# Building a nanobody interface on a BlaI/MecI/CopY family regulator

## The starting design

The target is a BlaI/MecI/CopY family transcriptional regulator from Thalassobacter, possibly a single domain of it. Proteins of this family are DNA-binding repressors, best known for controlling antibiotic-resistance genes.

Target sequence: MPTAAKLRALLKAMEEDLGFTDWPEHSKDIYYALQLLSEDGQHASLAELKKHKLTAEIAYPTLFRGLQKLIEEGKIRRVGTARSGLYEVVGDSSSD

The binder is a nanobody, a single antibody domain that usually meets its target through three loops, CDR1, CDR2 and CDR3. Residues are numbered straight along each chain as shown, not by an antibody scheme.

Starting binder sequence: EVQLVESGGGLVQAGGSLRLSCVASGITIEGDAMAWYRQPPGNERDWVATIEDEETEYADSVKGRFTVSRDNAKNTLYLQMNSLEPEDTATYYCWDFQEDIWGQGTLVTVSS

The predicted pose of the binder on its target:
């Protein structure tokens, strides 16, 4: 079982590879929650983020800001139109 | 062009009630995540309440006193404010998450 210290160091290195250096912690947690929901075949709404263990403690204003930053930086996108209220992670090999 | 216009602010005595309205134009607000914020004099803008679908969430300072709701037929978001306290004095803003647009605000002054 790796120690918490080793897991934290590994995560930090992986976050640098993902381009998350100096990103707000909550914005990264939003990305990870969306990624996990996507792996389960789901598109996530704000309601799903308020229930997810990584993001449930994040207040709505922080969720709003984090989602906007993730969209602006191309890490996530809205599913269909902005009116859907659903989000998904942009794939690592997004083909356009 | 999307616009949000707040109204219903005014001067009220402590213990009183006010109902704020936020009328949207240029979009249909049904299904949007929307929120109320307030900015007390000389302070930063604070989150008050959010509504998404039928789910609502409130700042601890207003729980049990404020109720956010919307009337889709009138394209209007409401904030019912009961048991008002002087600490509730602020300019109240309506915000739509999907469009990232703010209203211009309505002033609420609660006197003791």
């Amino acid at each position: 079982m790796p120690t918490a210290a080793k897991l934290r160091a590994l995560l930090k290195a992986m976050e640098e590879d993902l381009g998350f250096t100096d990103w707000p912690e909550h914005s990264k947690d939003i990305y990870y929650a969306l990624q996990l929901l996507s792996e389960d075949g789901q598109h996530a709404s704000l309601a799903e983020l308020k229930k997810h263990k990584l993001t449930a403690e994040i207040a709505y204003p922080t969720l709003f800001r984090g989602l906007q930053k993730l969209i602006e930086e191309g890490k996530i996108r809205r599913v269909g139109t902005a009116r859907s209220g659903l989000y998904e992670v942009v794939g690592d090999s997004s083909s356009d | 062009e999307v616009q949000l216009v707040e109204s219903g602010g005014g001067l009220v005595q402590a213990g009183g009630s006010l109902r704020l309205s936020c009328v949207a134009s240029g979009i249909t607000i049904e299904g949007d995540a929307m929120a109320w914020y307030r900015q007390p004099p000389g302070n930063e803008r604070d989150w008050v309440a959010t509504i998404e679908d039928e789910e609502t969430e409130y700042a601890d300072s207003v729980k049990g006193r404020f109720t956010v709701s919307r009337d889709n037929a009138k394209n209007t978001l409401y904030l019912q404010m009961n048991s008002l306290e002087p600490e509730d004095t602020a300019t109240y803003y309506c915000w739509d998450f999907q469009e990232d647009i703010w209203g211009q605000g309505t002033l609420v002054t609660v006197s003791s």

Every structure and every outcome below is a model's prediction; nothing here has been tested at the bench.

How does the starting design sit on the target? The model can't say with any confidence. Its CDR2 is crowded with acidic residues, and its CDR3 mixes aromatic, polar and acidic ones, but no placement is firm enough to say which residue touches what. Each mutant below carries two mutations and is compared with the parent sequence, the best design so far.

## Binder loops CDR1, CDR2 and CDR3

How would you rate E57D in CDR2 together with D100V in CDR3 as modifications to the binder's binding? The first shortens an acidic side chain; the second swaps an acid for a small greasy residue. Neither Glu57 nor Asp100 has a dependable contact in the parent sequence. Harmful, most likely: the mutant is predicted to bind worse, and the parent sequence stays. The new residues have no trustworthy placement either, so the contacts can't explain the result.

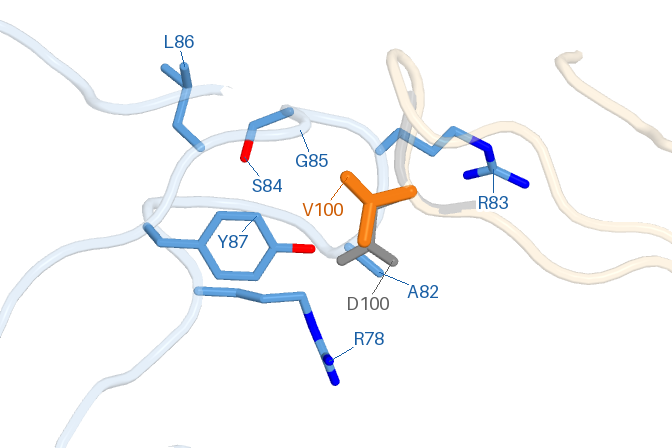
D100V, with the old binder laid onto the new pose: old side chain gray, new one orange, and target residues including Arg78, Arg83 and Tyr87 blue. The close-ups each come from a single predicted structure, whose polar contacts are dashed; some don't hold up in repeat predictions, and the text doesn't count them.

Would E30A in CDR1 plus F97L in CDR3 increase binding, decrease it or leave it unchanged? Glu30 loses its charge and Phe97 its aromatic ring, and neither old residue has a reliable contact. The prediction is a decrease, and the parent sequence is kept. With still no firm pose, the cause stays open, as does the share of each mutation.

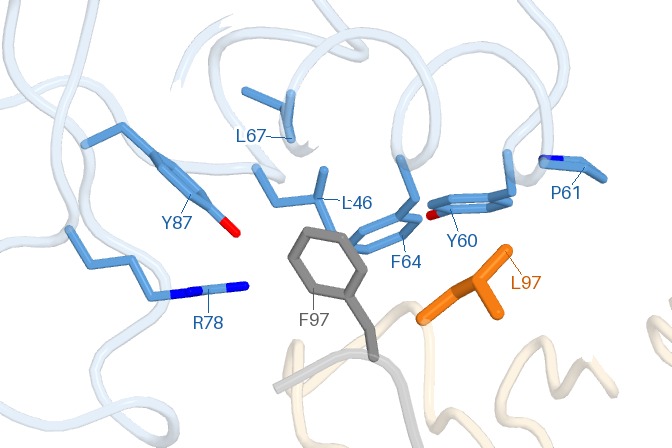
F97L, drawn with target residues including Leu46, Phe64, Leu67 and Tyr87.

Could you order Q98N with D100S, both in CDR3, without worrying about losing binding? Gln98 becomes a shorter version of itself, and Asp100 becomes small and uncharged. Once more, the old residues have no settled partners. No, binding likely drops, and the parent sequence is unchanged. The model places the new side chains no more firmly than the old, so it offers no reason.

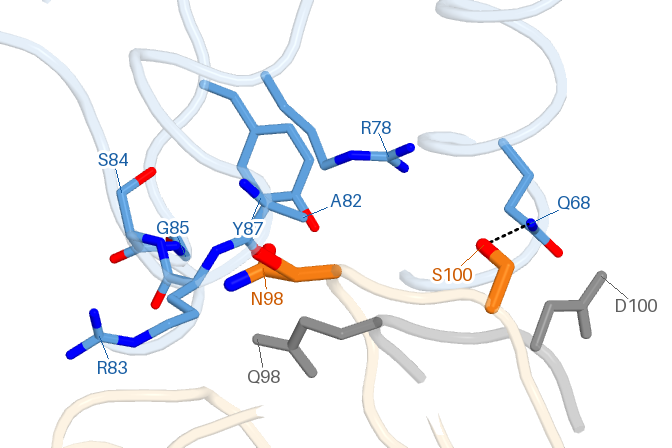
Q98N and D100S, drawn with target residues including Gln68, Arg78, Arg83 and Tyr87.

Is the mutant with E52L in CDR2 and F97W in CDR3 an upgrade or a downgrade? An acid gives way to a greasy residue, and one aromatic ring to a larger one. Glu52 and Phe97 start without defined contacts. An upgrade, and a large one by prediction: both mutations enter the parent sequence. A confident pose now appears. Leu52 rests against the target's Leu46, Ala47 and Tyr60, while Trp97 covers Phe64, Leu67, Gln68, Arg78 and Tyr87 and hydrogen-bonds to Tyr87. A likely reason is that greasy and aromatic side chains suit this largely nonpolar surface, though the pair was never split.

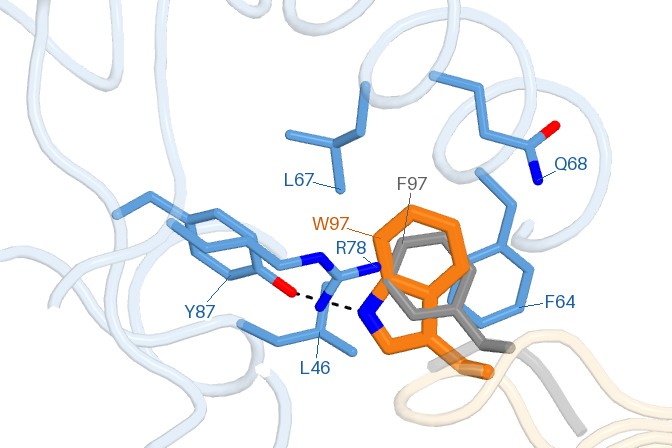
F97W, drawn with target residues Leu46, Phe64, Leu67, Gln68, Arg78 and Tyr87.

## The binder's loops around Arg83 and Tyr60 of the target

With a pose in hand, how would you rate T28D in CDR1 with E55D in CDR2? In the parent sequence, the backbone at Thr28 hydrogen-bonds to the target's Arg83, and Glu55 lies against Lys50 and Tyr60, with a hydrogen bond to Tyr60. Beneficial, most likely, by a plain margin, and both mutations are carried forward. Yet Asp28 shows no lasting contact in this model, and Asp55 keeps Tyr60 but gives up Lys50. The contacts alone don't account for the gain; an acid in the neighborhood of positively charged Arg83 may help.

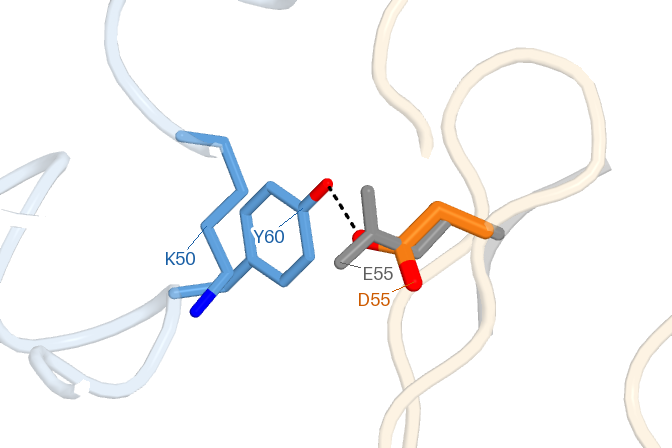
E55D, drawn with target residues Lys50 and Tyr60.

What should D32G in CDR1 and Q98Y in CDR3 do to binding: increase it, decrease it or neither? Asp32 has no steady partner on the target, whereas Gln98 lies against Ala82 and Arg83. The predicted answer is a plain increase, and both mutations join the parent sequence. Gly32 merely grazes Arg83. Tyr98 covers the same two residues as Gln98 did, and its larger aromatic face may cover them better. How much each mutation contributes is unknown.

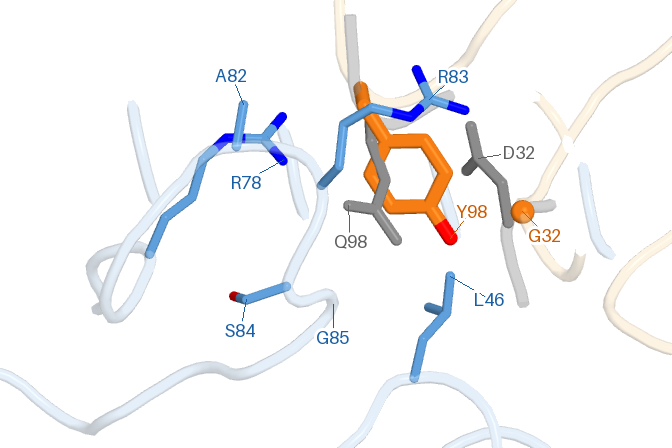
Q98Y and D32G, drawn with target residues including Leu46, Ala82, Arg83 and Gly85.

Would it be safe to order D53H in CDR2 with Y98K in CDR3? Asp53 only skims the target's Ala47, and Tyr98 covers Ala82 and Arg83. Probably not: binding is predicted to drop, so the parent sequence stays. His53 still makes only light contact, now with Ala47 and Ser84. Lys98 reaches more of the target, adding Arg78 and Thr81, but it brings a positive charge beside two arginines, which plausibly repels. Nearby, Ile27 lets go of Arg83 and Trp97 of Arg78.

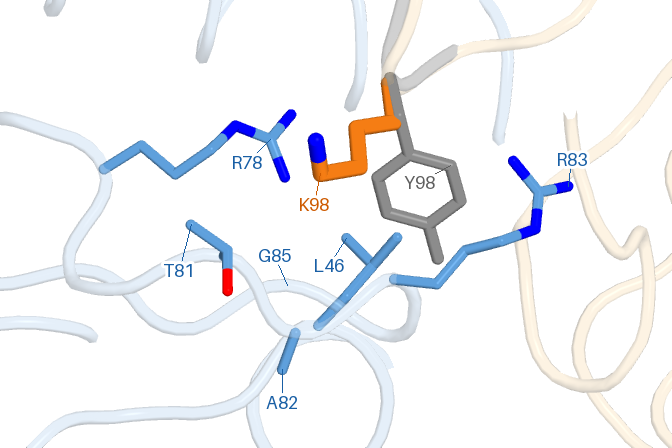
Y98K, drawn with target residues including Arg78, Thr81, Ala82 and Arg83.

Do D28N in CDR1 and D96S in CDR3 make an upgrade or a downgrade? In the current parent sequence, the backbone at Asp28 hydrogen-bonds to Arg83, and Asp96 forms a salt bridge with that same arginine. A downgrade, by prediction, and neither mutation is kept. Asn28 preserves the backbone bond, but Ser96 has no steady contact. The binder's Glu99 picks up a salt bridge with Arg83, evidently without making up the difference. Fewer negative charges around Arg83 is the likely reason.

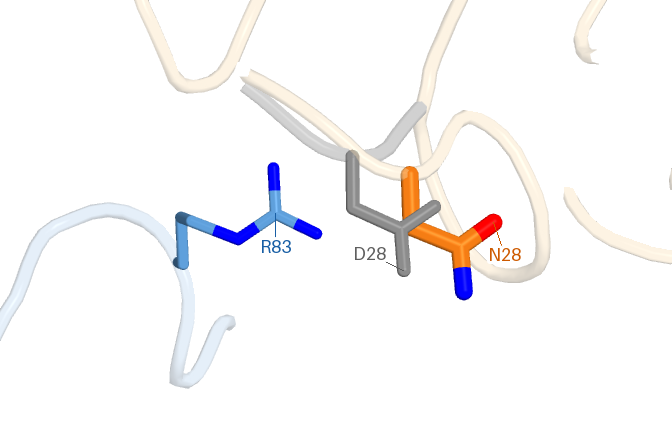
D28N, drawn with the target's Arg83.

## The target's Leu46, Ala47 and Tyr60, and the loops nearby

How do L52F in CDR2 and E99F in CDR3 rate as a pair? Leu52 sits on Leu46, Ala47 and Tyr60; Glu99 just brushes Arg83. Harmful, most likely, so the parent sequence is retained. Phe52 touches the same three residues, and Phe99 settles on Ala82 and Arg83. Elsewhere, though, Ile27 loses Arg83 and Thr50 loses Phe64. Perhaps the bulkier rings disturb their neighbors, but the model can't say which one matters more.

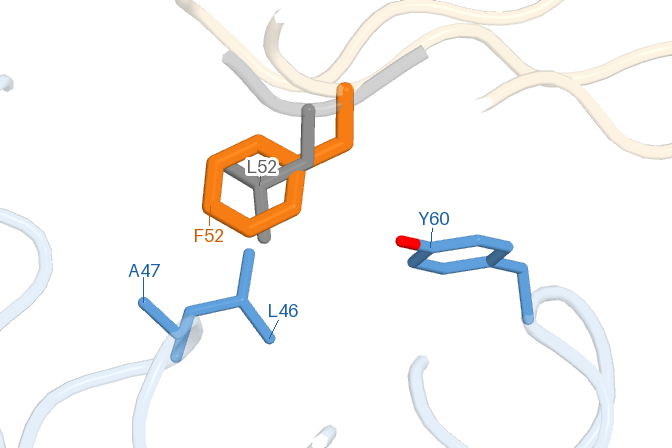
L52F, drawn with target residues Leu46, Ala47 and Tyr60.

Does L52Y in CDR2 with D100R in CDR3 increase or decrease binding, or change nothing? Leu52 has the greasy contacts just described, and Asp100 has only a faint one with Gln68. A decrease is predicted, and the parent sequence holds. On paper the mutant gains bonds: the Tyr52 side chain hydrogen-bonds to the backbone of Ala47, and Arg100 hydrogen-bonds to Gln68. But Arg100 also comes close to Arg78, and like charges repel, which may outweigh the gains.

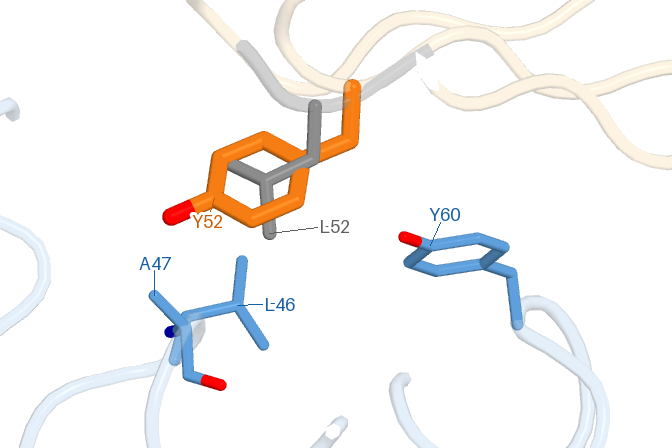
L52Y, drawn with target residues Leu46, Ala47 and Tyr60.

Can D28Q and A33F, both in CDR1, be ordered without fear of losing binding? Asp28 offers its backbone bond to Arg83, and little Ala33 nestles against Phe64. No: a large drop is predicted, and both mutations are left behind. Gln28 only skims Arg83. Phe33 turns to Leu46 and Tyr60 instead of Phe64, while Thr50 loses Phe64 and Leu52 loses Ala47. The likely reason is size, with a big ring pushing into space that suits alanine, though D28Q may share the blame.

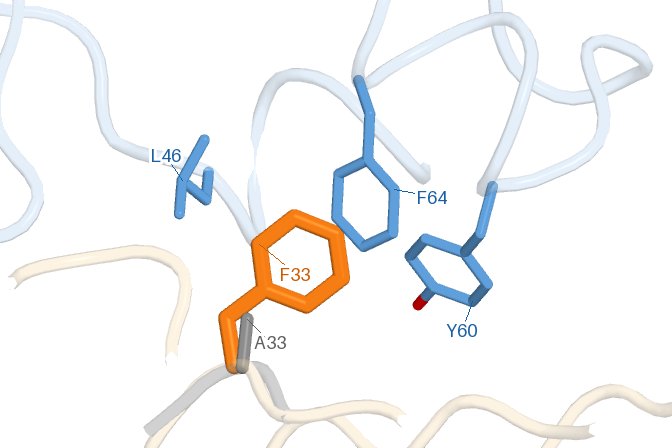
A33F, drawn with target residues Leu46, Tyr60 and Phe64.

Is the mutant with L52E in CDR2 and Y98I in CDR3 a step up or a step down? Leu52 holds Leu46, Ala47 and Tyr60, and Tyr98 covers Ala82 and Arg83. A step down, and a large one by prediction, so the parent sequence remains. Glu52 loses Ala47, and Ile98 trades Ala82 for Arg78. A charged side chain is probably a poor match for the nonpolar patch around Leu46, though Y98I also removes an aromatic ring.

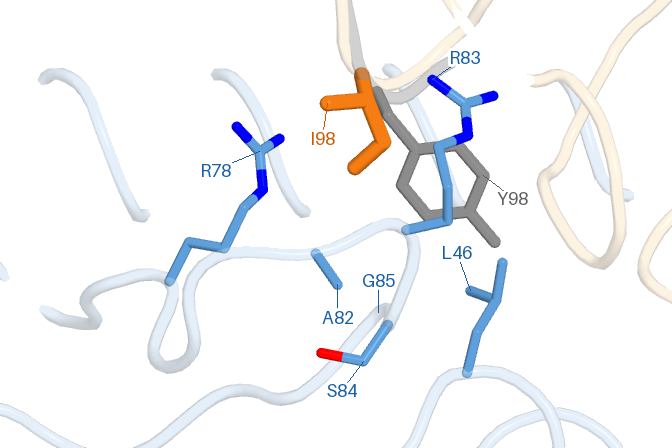
Y98I, drawn with target residues including Leu46, Arg78, Ala82 and Arg83.

## CDR2 and CDR3 side by side

How would you rate W97Y with Y98L, neighbors in CDR3? Trp97 spans Phe64, Leu67, Gln68, Arg78 and Tyr87, with a hydrogen bond to Tyr87, and Tyr98 lies on Ala82 and Arg83. Strongly harmful, most likely; the parent sequence is untouched. Tyr97 keeps the bond to Tyr87 but covers only Phe64 and Leu46, and Leu98 touches Arg78 and Arg83. The smaller ring probably can't span the area that tryptophan does.

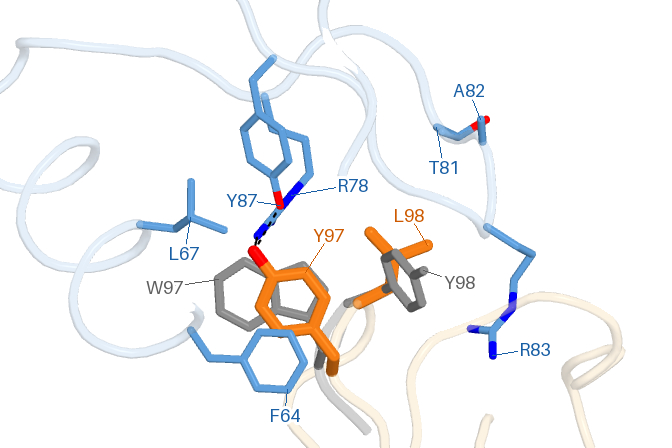
W97Y and Y98L, drawn with target residues including Phe64, Leu67, Arg83 and Tyr87.

Which way do G32L in CDR1 and Y98S in CDR3 move binding? Gly32 only grazes Arg83, while Tyr98 covers Ala82 and Arg83. Downward, by prediction, and neither mutation is adopted. Leu32 still barely meets Arg83, and Ser98 keeps Arg83 but not Ala82. The salt bridge to Arg83 passes from Asp96 to Glu99. Serine's small size is a plausible cause, since it covers less than tyrosine.

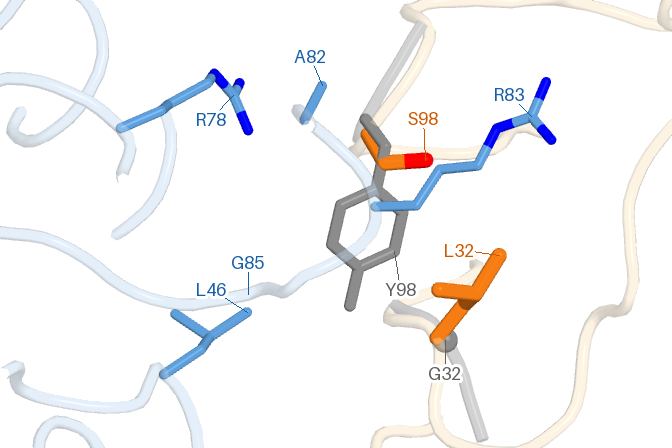
Y98S and G32L, drawn with target residues including Leu46, Ala82, Arg83 and Gly85.

Would L52Y in CDR2 with D96N in CDR3 be a safe order? Leu52 has its three greasy neighbors, and Asp96 its salt bridge with Arg83. No, binding likely falls a long way, and the parent sequence stays. Tyr52 again covers the same patch and hydrogen-bonds to the backbone of Ala47, but Asn96 has no steady contact. Losing the negative charge opposite Arg83 is the likely cost, although L52Y may add to it.

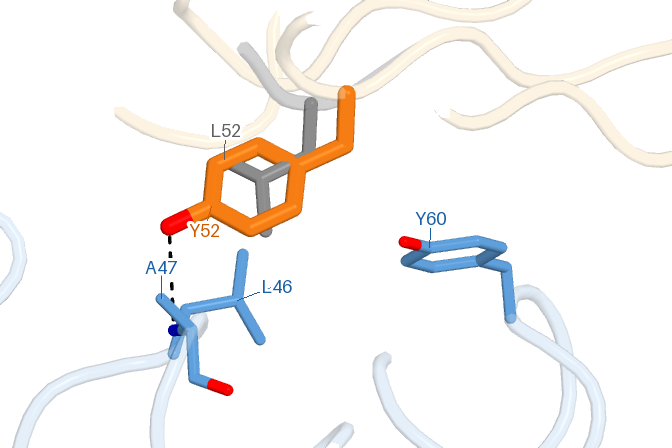
L52Y, in the mutant that also carries D96N, drawn with target residues Leu46, Ala47 and Tyr60.

Do L52F and E57Y, both in CDR2, make an upgrade or a downgrade? Besides Leu52's contacts, Glu57 forms a salt bridge with Lys50, touches Ala59 and Tyr60, and hydrogen-bonds through its side chain to the backbone of Tyr60. A downgrade, predicted to be large, and the parent sequence is kept. Phe52 now meets only Leu46, Tyr57 only Tyr60, and Asp55 loses its hydrogen bond to Tyr60. Tyrosine can't replace the negative charge facing Lys50, which probably contributes.

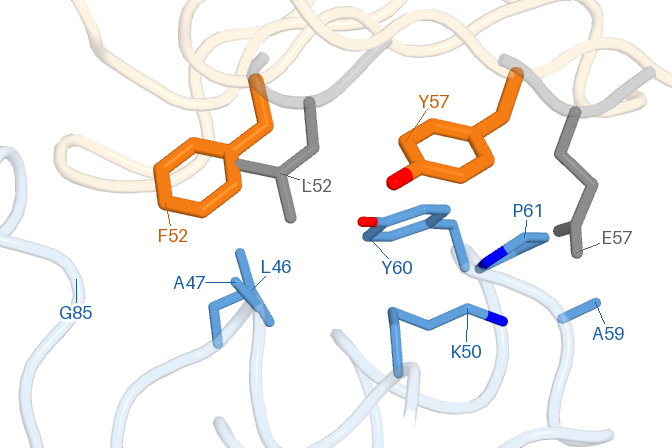
L52F and E57Y, drawn with target residues including Leu46, Lys50, Ala59 and Tyr60.

What rating would you give W97I with Y98L in CDR3? The old pair is the broad tryptophan, reaching from Phe64 to Tyr87, and the tyrosine on Ala82 and Arg83. Very harmful, most likely, and the parent sequence stands. Neither Ile97 nor Leu98 has a dependable placement, so there are no new contacts to compare. Removing two aromatic rings at once may leave too little to hold the predicted pose.

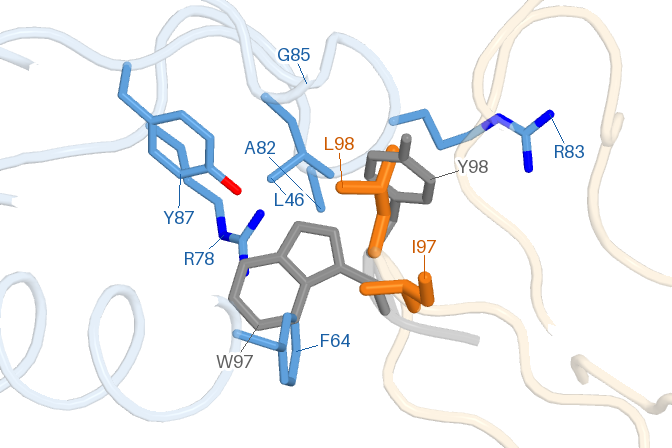
Y98L and W97I, drawn with target residues including Phe64, Arg78, Arg83 and Tyr87.

The best design overall is therefore the parent sequence carrying E52L, F97W, T28D, E55D, D32G and Q98Y. It is predicted to bind far better than the starting design, in a confident pose.

Final binder sequence: EVQLVESGGGLVQAGGSLRLSCVASGIDIEGGAMAWYRQPPGNERDWVATILDEDTEYADSVKGRFTVSRDNAKNTLYLQMNSLEPEDTATYYCWDWYEDIWGQGTLVTVSS

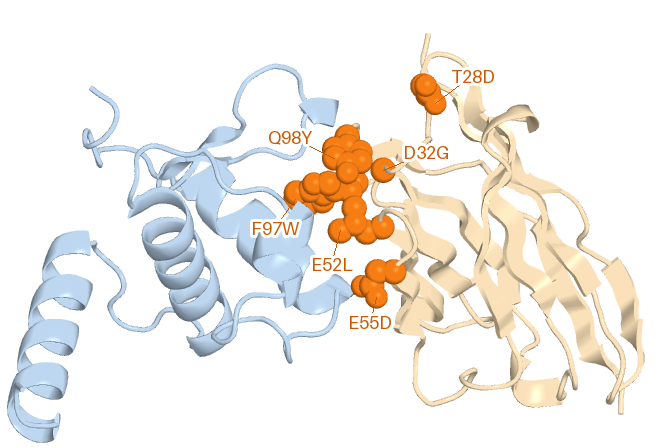
The whole final complex, with the target pale blue, the binder pale orange, and the side chains that differ from the start as orange spheres.

## What this target wants from a binder

The predictions favor a broad aromatic anchor at position 97. Tryptophan there covers Phe64, Leu67, Gln68, Arg78 and Tyr87, and every mutant with phenylalanine, leucine, tyrosine or isoleucine in its place ranks lower. Beside it, position 98 favors tyrosine over Ala82 and Arg83; the smaller, nonaromatic or positively charged choices all appear in weaker mutants.

Position 52 favors leucine against Leu46, Ala47 and Tyr60. Larger rings can keep those contacts and still lose ground, and a charged glutamate fares badly. Position 33 seems to need something small, like alanine, next to Phe64.

Charge matters at the edges. Acids suit positions 96, facing Arg83, and 57, facing Lys50, while Asp55 bonds to Tyr60. An acid at position 28 also looks favorable, though its visible bond comes from the backbone. Avoid adding positive charge near Arg78 and Arg83, and don't count on an extra hydrogen bond to rescue a poor fit.

These lessons keep a doubt: the mutations always came in pairs, so no single one has been proven responsible, even within the model.